Designing a small protein to bind a bacterial YchJ-like domain

A binder gains by burying nonpolar surface, but pays for every polar group that it strips of water and leaves without a partner. This site, on a bacterial YchJ-like middle NTF2-like domain-containing protein, posed both problems at once, because its aromatic and aliphatic side chains lay among acids, amides and bases. The starting binder was an 89-residue miniprotein. All structures and effects described here were computed, and none was measured.

Target sequence: MQHCPCGSEQTFANCCEKYISGKESAPTAEILMRSRYSAYVTGNIDYIVATHHERDRDALEVNEIKTWSENSKWLGLKIVSTEKGGEKDTEGKVEFIANFDIAGSKQAHHEMSEFKKVDGKWYFVDGHQVHQSYTRNSPKLGRNDPCSCGSGKKFKKCCGA

Starting binder: GLDFDLDDIDFDFDREDLNRLRDYARKILEERNDPKAIELAKKLLRKIEEFMKNPNPRMFSFGDLGMIKYYYFELKKYLEEVEEEEDDD

Here is the predicted structure of the unmutated complex.
């Protein structure tokens, strides 16, 4: 019993596969987002390209996206909110968190994505990372600051060379 | 050594972090002769520069950042492995 990667409680075959295979078009922005996530999980990059807004489609690096998709461990998708994007809308936004592991490093990506319906089909247009969940003022310092212990700054000499 | 050590940095992958990663990748290309490190640094640098040409610099889509993160963590992992092989400890 295998649930769809997108986090719905349906099987892949009953959820995202029909959209990824091209048998049906995603009827809402949220369904498009879920199916695009599932396409990353299953390595179906043609779907990512086909559902990207046409203006930017030619700039997509298909082989590199495929490499990233295949070398990541996909840990889940959560839809946090939506704004419009229903079947009767022509624009919509979907806020989501995607979790994945790259080379042993766990990543959480929080984004507000924008979608548009063109000629009856939804396309991904753009996304903006949402930073609300990280600690305020996280440590972004110049960690290279040193070690100012002074010597040559032992700047990380202490730590490296 | 580099002026900064990415192992100690907690990245948000905002624009400031991407500038630092770009500079780091450039230094690897200038200072290393290791073909694998050069290859990963070139890919990281190219993707960062391509992303930064975006006229809206706050647009960090999942696909774009995912690939930047992929190259960064692969480079970091590789360099950690190389350094471990060079140490006698």
């Amino acid at each position: 019993m295998q649930h769809c990667p997108c986090g719905s409680e349906q099987t892949f075959a009953n959820c995202c596969e029909k959209y990824i295979s091209g048998k049906e078009s995603a009827p809402t922005a949220e369904i498009l987002m879920r199916s695009r996530y599932s396409a990353y999980v299953t390595g179906n990059i043609d779907y990512i390209v086909a559902t990207h807004h046409e203006r930017d489609r030619d700039a997509l690096e298909v082989n590199e996206i495929k490499t990233w998709s295949e070398n990541s461990k996909w840990l889940g998708l959560k839809i946090v909110s939506t704004e419009k994007g229903g079947e009767k809308d022509t624009e919509g936004k979907v806020e989501f968190i995607a979790n994945f592991d790259i080379a042993g490093s766990k990543q959480a990506h929080h984004e507000m994505s924008e979608f548009k319906k063109v000629d009856g089909k939804w396309y991904f247009v753009d996304g903006h990372q949402v930073h609300q969940s990280y600690t305020r003022n996280s440590p972004k310092l110049g960690r290279n600051d040193p070690c100012s212990c002074g010597s040559g700054k032992k700047f990380k000499k202490c730590c490296g060379a | 050594g580099l002026d900064f050590d990415l192992d100690d940095i907690d990245f948000d992958f905002d624009r400031e972090d991407l500038n630092r990663l770009r500079d780091y990748a450039r230094k690897i290309l200038e200072e290393r002769n290791d073909p694998k490190a050069i290859e990963l640094a070139k890919k990281l640098l190219r993707k960062i520069e391509e992303f930064m040409k975006n006229p809206n610099p706050r647009m960090f889509s999942f696909g774009d950042l995912g690939m930047i993160k992929y190259y960064y963590f692969e480079l970091k992992k590789y360099l950690e492995e190389v350094e471990e092989e060079e140490d006698d400890d």

Each step mutated the best binder so far, called the working design, and was judged against it. Mutated residues always belong to the binder, and the residues they touch belong to the target.

Step 1. Threonine went in place of Asp5, phenylalanine in place of Glu50 and threonine in place of Phe62. Asp5 had made a backbone hydrogen bond to Asn144, and Glu50 had lain near the like-charged Glu61. Phe62, on the binder's third helix, had filled a pocket of target Tyr40, Trp68, Trp74, Phe96, Ala98, Phe100 and His109. In short, binding was predicted to be worse. No reliable complex emerged, plausibly because threonine was too small and polar for that pocket.

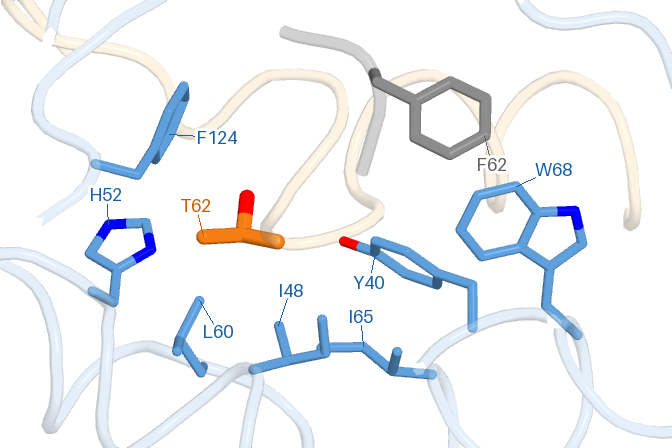
Threonine in place of Phe62, overlaid on the earlier pose near target Tyr40, Ile65 and Trp68, with the old side chain gray, the new one orange and target residues blue. Here and below, any dashes link polar atoms that lie close in one sampled model; some don't hold up in repeat predictions, and the text doesn't count them.

Step 2. Valine went in place of Ile9, a loop residue without a steady partner, and methionine in place of Phe73, which had rested on Ile102, Ser105 and Gln107. The swaps gave a weaker predicted binder. Its placement was uncertain, so no contacts were available to explain the loss.

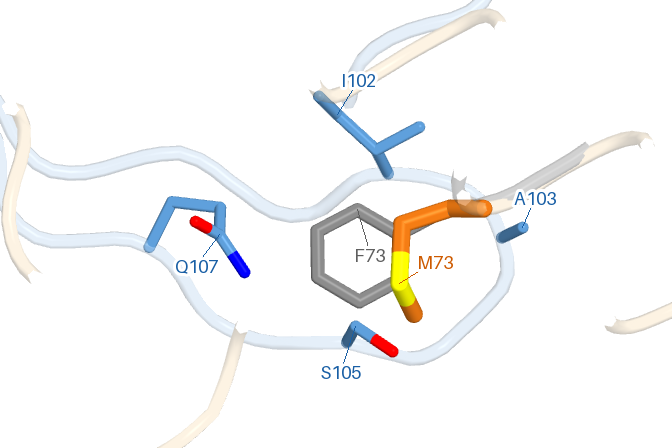
Methionine in place of Phe73, overlaid on the earlier pose near target Ile102, Ser105 and Gln107.

Step 3. Lysine went in place of Ile9 and glutamate in place of Asp10, neither of which had held the target steadily. Predicted affinity stayed about level. In a shifted pose, Lys9 remained free, Glu10 grazed Ala108 and Arg143, and binder Arg58 met Asp126. These loop positions probably contributed little.

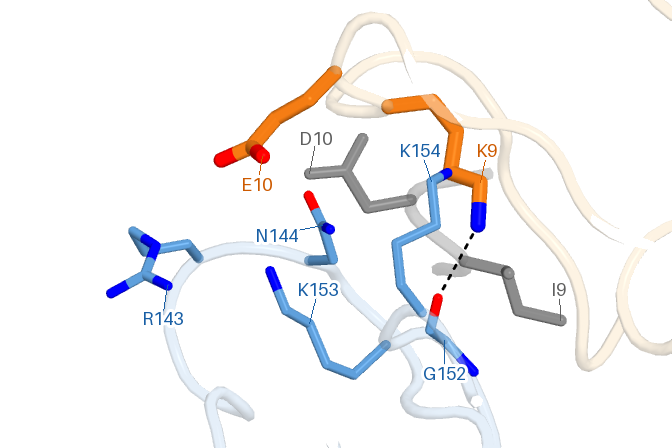
Lysine and glutamate in place of Ile9 and Asp10 near target Arg143, Asn144 and Lys154, with the old binder overlaid on the new pose.

Step 4. Methionine went in place of the unengaged Phe11, asparagine in place of Ser61, which had touched Gly127, and leucine in place of Met67, which had packed against Glu64, Ile65 and Trp68. The variant's predicted binding trailed that of the working design. As the pose moved, Met11 reached Gln107, Ala108 and His109, and Asn61 added Phe124, but Leu67 lost Trp68. That lost packing may have outweighed the gains.

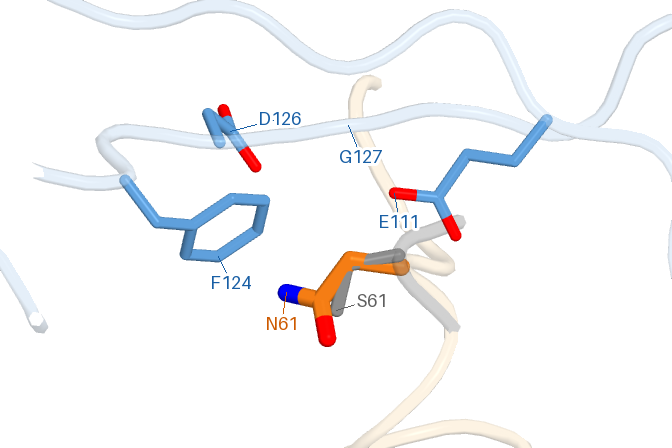
Asparagine in place of Ser61, with target Glu111, Phe124, Asp126 and Gly127.

Step 5. Lysine went in place of Arg20, which had brushed Lys140, and arginine in place of the pocket residue Phe62. The verdict was far worse predicted binding. No dependable pose was found, and the likely reason was the cost of burying a charge among aromatic rings.

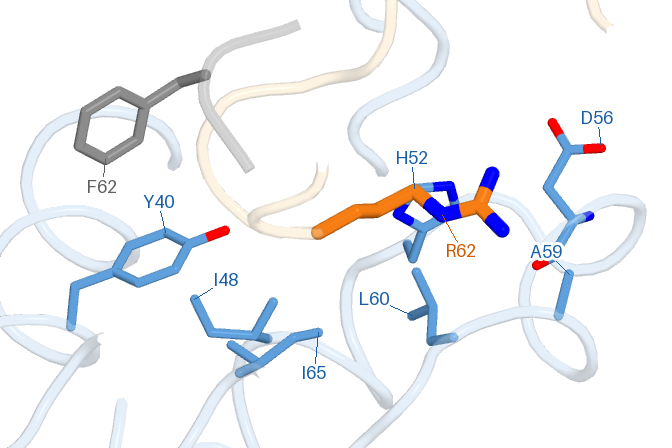
Arginine in place of Phe62, overlaid on the earlier pose near target Tyr40, Ile48 and Ile65.

Step 6. Histidine went in place of Lys43, asparagine in place of Ser61 and threonine in place of Glu74. Lys43, on the second helix, had lacked a steady partner, Ser61 had touched Gly127, and Glu74 had grazed Ala103. With these, the binder came out stronger in prediction and became the working design. The pose shifted, His43 hydrogen-bonded to Glu64, Asn61 covered Phe124 and Gly127, and Thr74 skimmed Ile102 and Ala103. The added bond and packing may both have helped, although Asn61 had not sufficed in step 4.

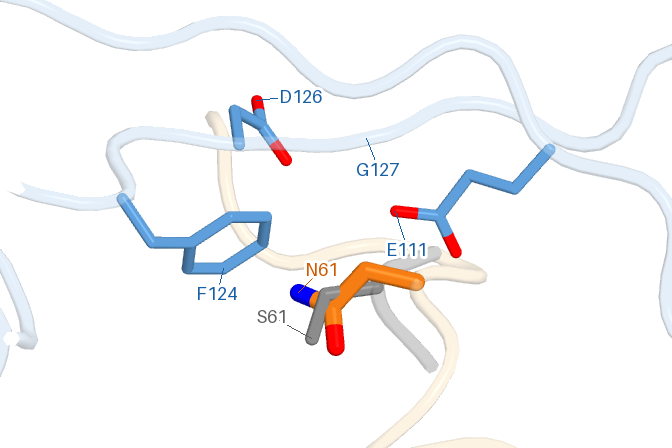
Asparagine in place of Ser61, beside target Phe124, Asp126 and Gly127.

Step 7. Serine went in place of Asp8, which had brushed Ser105, Lys106 and Gln107, alanine in place of the unengaged Asn56, and glutamine in place of Asn61, which had covered Phe124 and Gly127. Predicted affinity fell. Gln61 reached Met33 and hydrogen-bonded to Arg36 and Ser113, but in the altered pose binder His43 lost its bond to Glu64, Phe62 its backbone bond to His109, and Leu65 its packing on His109. The longer amide may have won its contacts by displacing its neighbours.

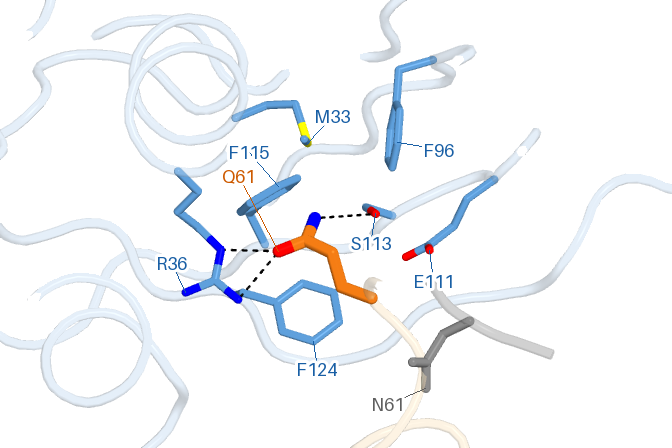
Glutamine in place of Asn61 near target Met33, Arg36, Ser113 and Phe124, with the old binder overlaid on the new pose.

Step 8. Histidine went in place of Asp8, asparagine in place of Arg58 and serine in place of Gly63. The old residues had made only glancing contacts: Asp8 around Lys106, Arg58 with Asp126, and Gly63 with Tyr40 and Trp68. Predicted binding resembled that of the working design. Ser63 met Ile65, and a shifted pose gave binder Asp17 and Lys47 salt bridges to Lys140 and Glu61, while His43 lost its bond to Glu64. Gains and losses apparently cancelled.

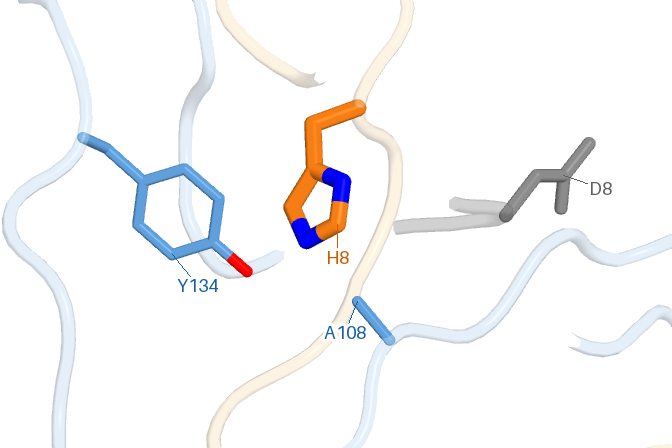
Histidine in place of Asp8 near target Ala108 and Tyr134, with the old binder overlaid on the new pose.

Step 9. Phenylalanine went in place of Tyr24, which had no steady partner, and isoleucine in place of Gly63, which had grazed Tyr40 and Trp68. The upshot was better predicted binding, and both mutations were kept. Phe24 stayed off the interface, Ile63 packed against Ile65, and in the adjusted pose binder Lys47 paired with Glu61. Nonpolar bulk where glycine had offered none was the likelier cause, though it was not tested alone.

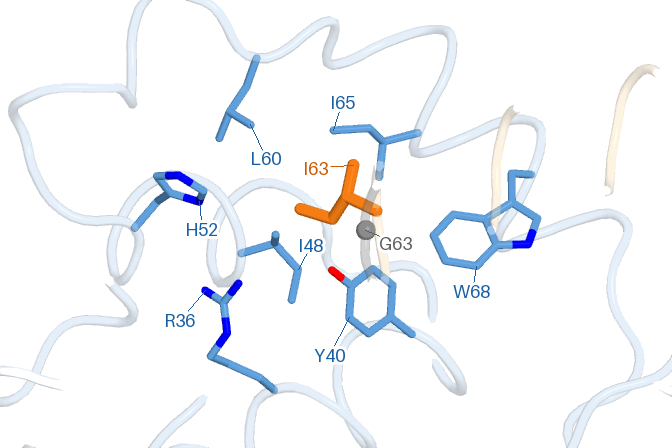
Isoleucine in place of Gly63, with target Tyr40, Leu60, Ile65 and Trp68.

Step 10. Leucine went in place of Asp12, which had brushed Gln129 and His131, tyrosine in place of Met59, which had lain on Asp126 and His128, and tyrosine in place of Phe73, which had rested on Ile102, Ser105 and Gln107. The resulting binder was expected to perform much like the working design. Leu12 still grazed Gln129, Tyr59 retained only Asp126, and Tyr73 kept the same partners, suggesting that this partly polar patch tolerated a hydroxyl.

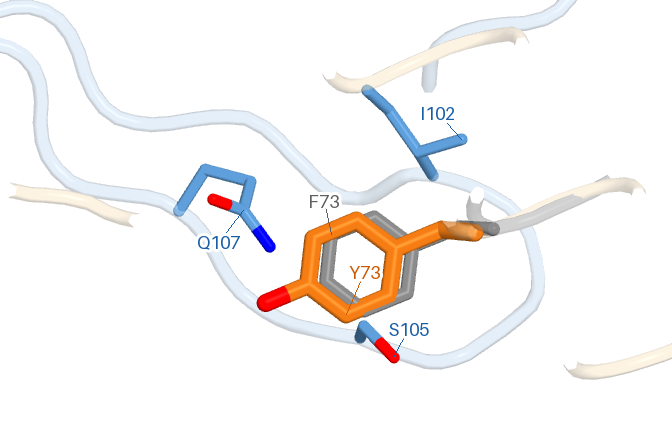
Tyrosine in place of Phe73, with target Ile102, Ser105 and Gln107.

Step 11. Asparagine went in place of Asp8, which by now brushed Arg143, and leucine in place of Phe13, which had brushed Gln129. Computed affinity was essentially flat. Asn8 skimmed Gly142, Arg143 and Asn144, and Leu13 held nothing steadily. Such light contacts probably left little to lose.

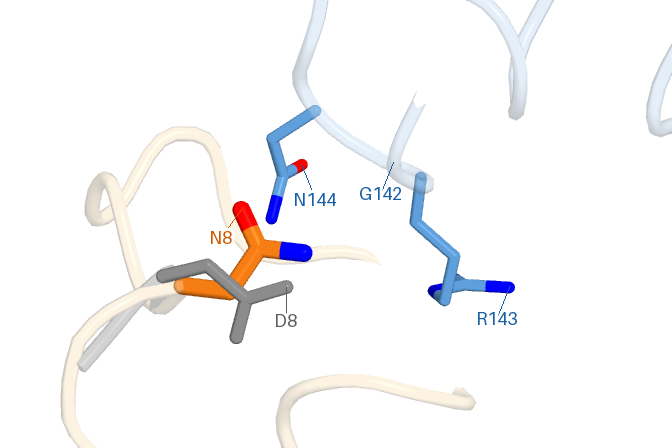
Asparagine in place of Asp8, with target Gly142, Arg143 and Asn144.

Step 12. Histidine went in place of Lys47, the salt-bridge partner of Glu61, proline in place of Phe60, which had skimmed Gly127 through Gln129, and leucine in place of the pocket residue Phe62. Modelled binding was similar to that of the working design. Leu62 kept Tyr40, Trp68, Phe100 and His109 but no longer reached Trp74, Phe96 or Ala98. His47 hydrogen-bonded to Glu64, Pro60 made a backbone bond with Gln129, and binder Glu16 and Asp17 paired with Arg143. A smaller hydrophobe seemed acceptable in the pocket, although these additions may have masked a cost.

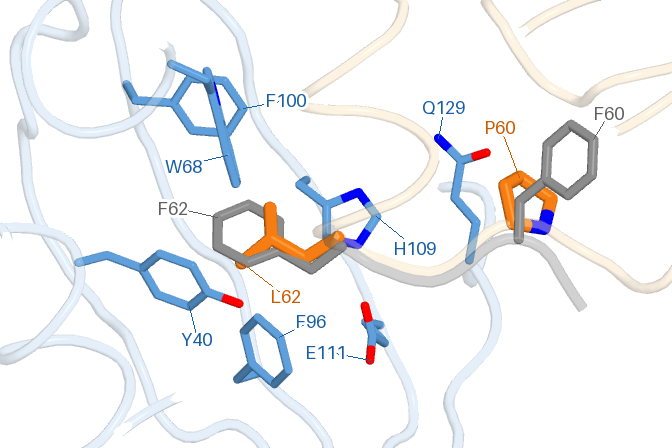
Leucine and proline in place of Phe62 and Phe60, with target Tyr40, Trp68, Phe100, His109 and Gln129.

Step 13. Tyrosine went in place of Phe13, which had brushed Gln129, isoleucine in place of Leu65, which had packed against His109 and Gln129, and lysine in place of Phe73, on the Ile102 patch. Briefly, no real change in binding was predicted. Tyr13 met His131, Ile65 kept the same partners, and binder Lys47 lost its salt bridge as the pose moved. Lys73 preserved the packing and hydrogen-bonded to Ser105, so a ring appeared unnecessary there, leaving step 2 unexplained.

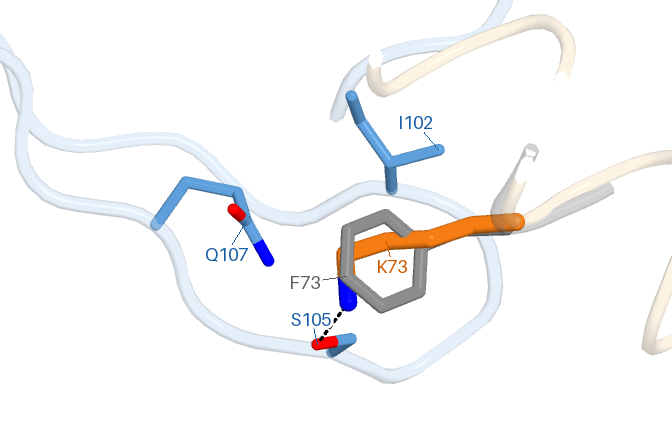
Lysine in place of Phe73, with target Ile102, Ser105 and Gln107.

Step 14. Serine went in place of Arg58, valine in place of Asn61 and lysine in place of Tyr71. Arg58 had made a backbone bond with Gln129 and touched His131, Asn61 had covered Phe124 and Gly127, and Tyr71 had hydrogen-bonded to Glu64. The swaps left a far weaker predicted binder. It had no trustworthy pose, and with every mutation altering an interface residue, none could be singled out.

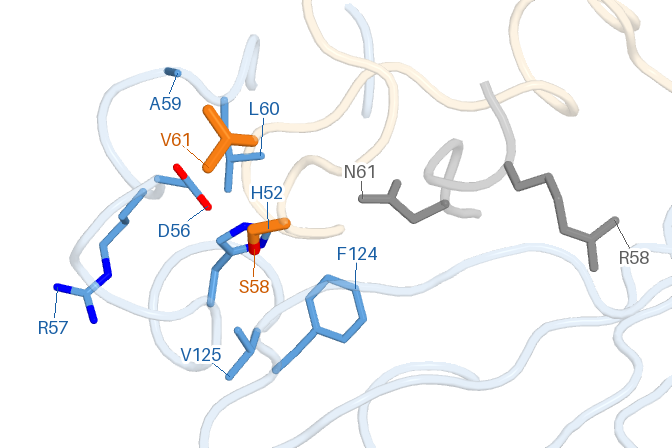
Serine and valine in place of Arg58 and Asn61, overlaid on the earlier pose near target His52, Leu60 and Phe124.

Step 15. Tryptophan went in place of Ile63, which had packed against Ile65, and histidine in place of Met67, which had covered Glu64, Ile65 and Trp68. Predicted affinity dropped steeply. Trp63 lay against Arg36, Tyr40 and Phe124, while His67 kept only Glu64. Both positions had let go of target Ile65, and the indole's new contacts apparently could not replace the lost nonpolar packing.

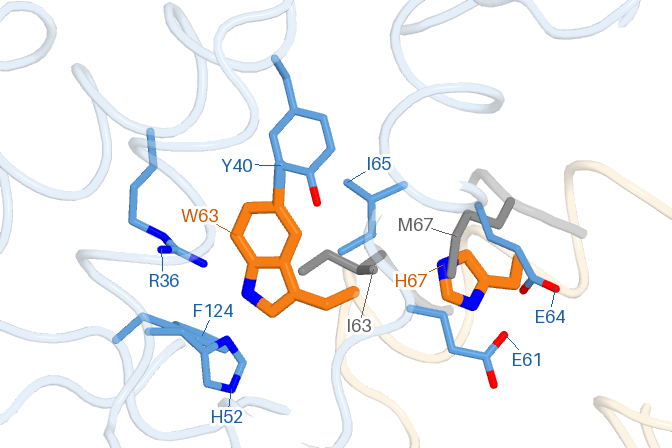
Tryptophan and histidine in place of Ile63 and Met67, with target Arg36, Tyr40, Glu64, Ile65 and Phe124.

Step 16. Isoleucine went in place of Phe60, which had skimmed Gly127 through Gln129, and leucine in place of Tyr71, the hydrogen-bond partner of Glu64. Predicted binding fell short of the working design's. Ile60 made the same light contacts, whereas Leu71 made no steady ones. Losing tyrosine's reach to Glu64 was the likelier cause, and may also have contributed in step 14.

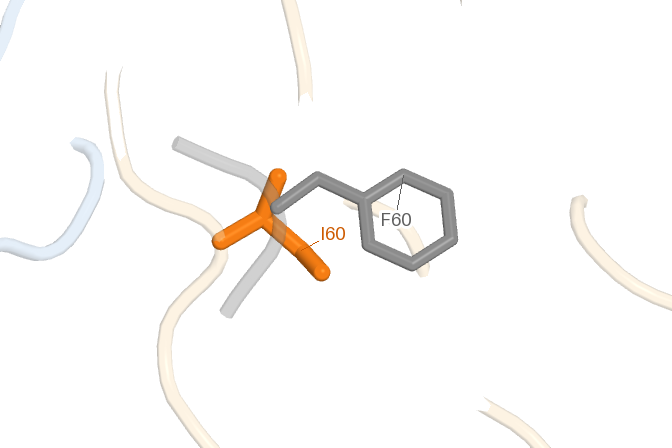
Isoleucine in place of Phe60, with no target residue near enough to be drawn.

Step 17. Glutamate went in place of the unengaged Asp10, and arginine in place of Lys69, which had packed against and hydrogen-bonded to Gln107. In sum, predicted binding was about unchanged. Glu10 stayed free, while Arg69 kept Gln107, reached Phe100, and bonded to His109 and the backbone of Ala108. The new bonds may only have repaid the cost of shedding water.

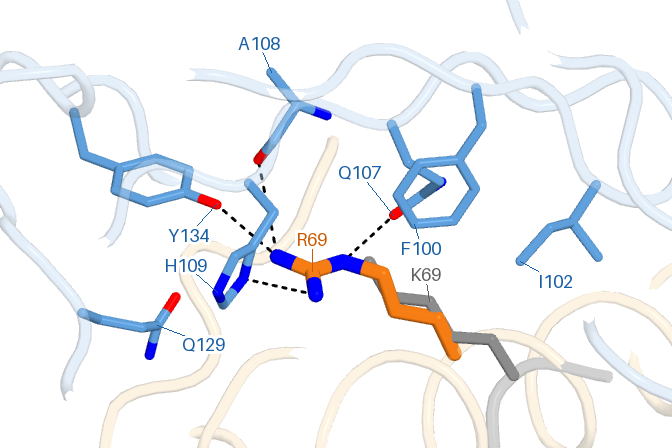
Arginine in place of Lys69, with target Phe100, Gln107, Ala108 and His109.

Step 18. Proline went in place of Met59, leucine in place of Met67 and arginine in place of Lys69. Met59 had lain on Asp126 and His128, Met67 on Glu64, Ile65 and Trp68, and Lys69 on Gln107. These yielded a stronger predicted binder and were kept. Pro59 retained His128, Leu67 added Glu61 and, unlike in step 4, held Trp68, and Arg69 repeated its bonds while also packing on His109. Binder Asp17 gained salt bridges to Arg143 and Lys156. Proline may have stiffened the loop, but since Leu67 and Arg69 had each appeared without benefit before, the credit belonged to the combination.

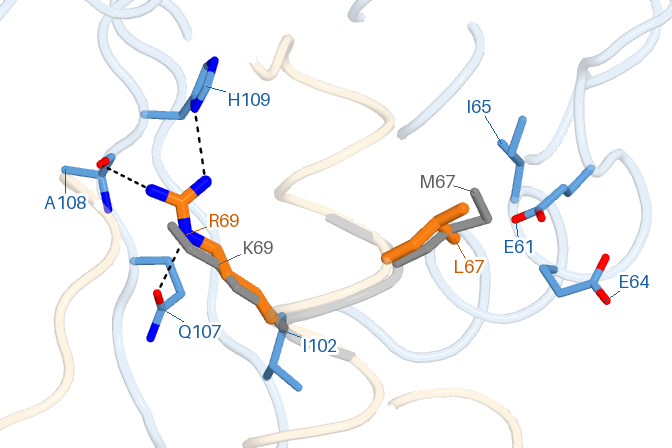
Arginine and leucine in place of Lys69 and Met67, with target Glu61, Glu64, Ile65, Gln107 and His109.

The best design came from step 18 and carried Phe24, His43, Pro59, Asn61, Ile63, Leu67, Arg69 and Thr74. It was predicted to bind far better than the starting binder, with a confidently modelled interface.

Final binder: GLDFDLDDIDFDFDREDLNRLRDFARKILEERNDPKAIELAKHLLRKIEEFMKNPNPRPFNFIDLGLIRYYYFTLKKYLEEVEEEEDDD

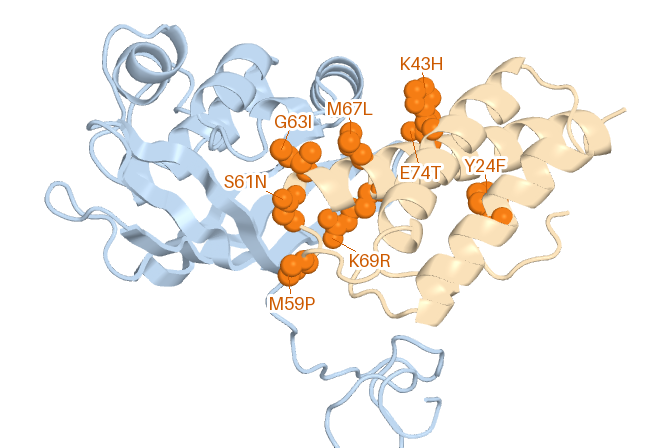
The final complex, with the target pale blue, the binder pale orange and side chains that differ from the start as orange spheres.

The predictions favored an interface built on the binder's third helix. Position 62 needed a hydrophobe for the target's aromatic pocket, with phenylalanine reaching further than leucine. Positions 63 and 67 suited medium-sized nonpolar side chains against target Ile65 and, for 67, Trp68. Position 65 accepted leucine or isoleucine against His109, position 69 lysine or arginine against Gln107, and position 73 phenylalanine, tyrosine or lysine. Binder Tyr70, never varied, lay against Trp68 and Ile102.

Around that core, the predictions favored asparagine at 61, with His43, Arg46 and Tyr71 facing the target's acidic Glu61 and Glu64. In the final model, binder Asp10, Asp12, Asp14, Glu16 and Asp17 met a basic target loop bearing Arg143, Lys154, Lys156 and Lys157, although changes at the binder's positions 10 and 12 had been tolerated. The choices to avoid, each seen only alongside other mutations, were threonine or arginine at 62, tryptophan at 63, histidine at 67, glutamine or valine at 61, and loss of Tyr71. Extra contacts were no guarantee of better predicted binding, especially when they displaced existing ones.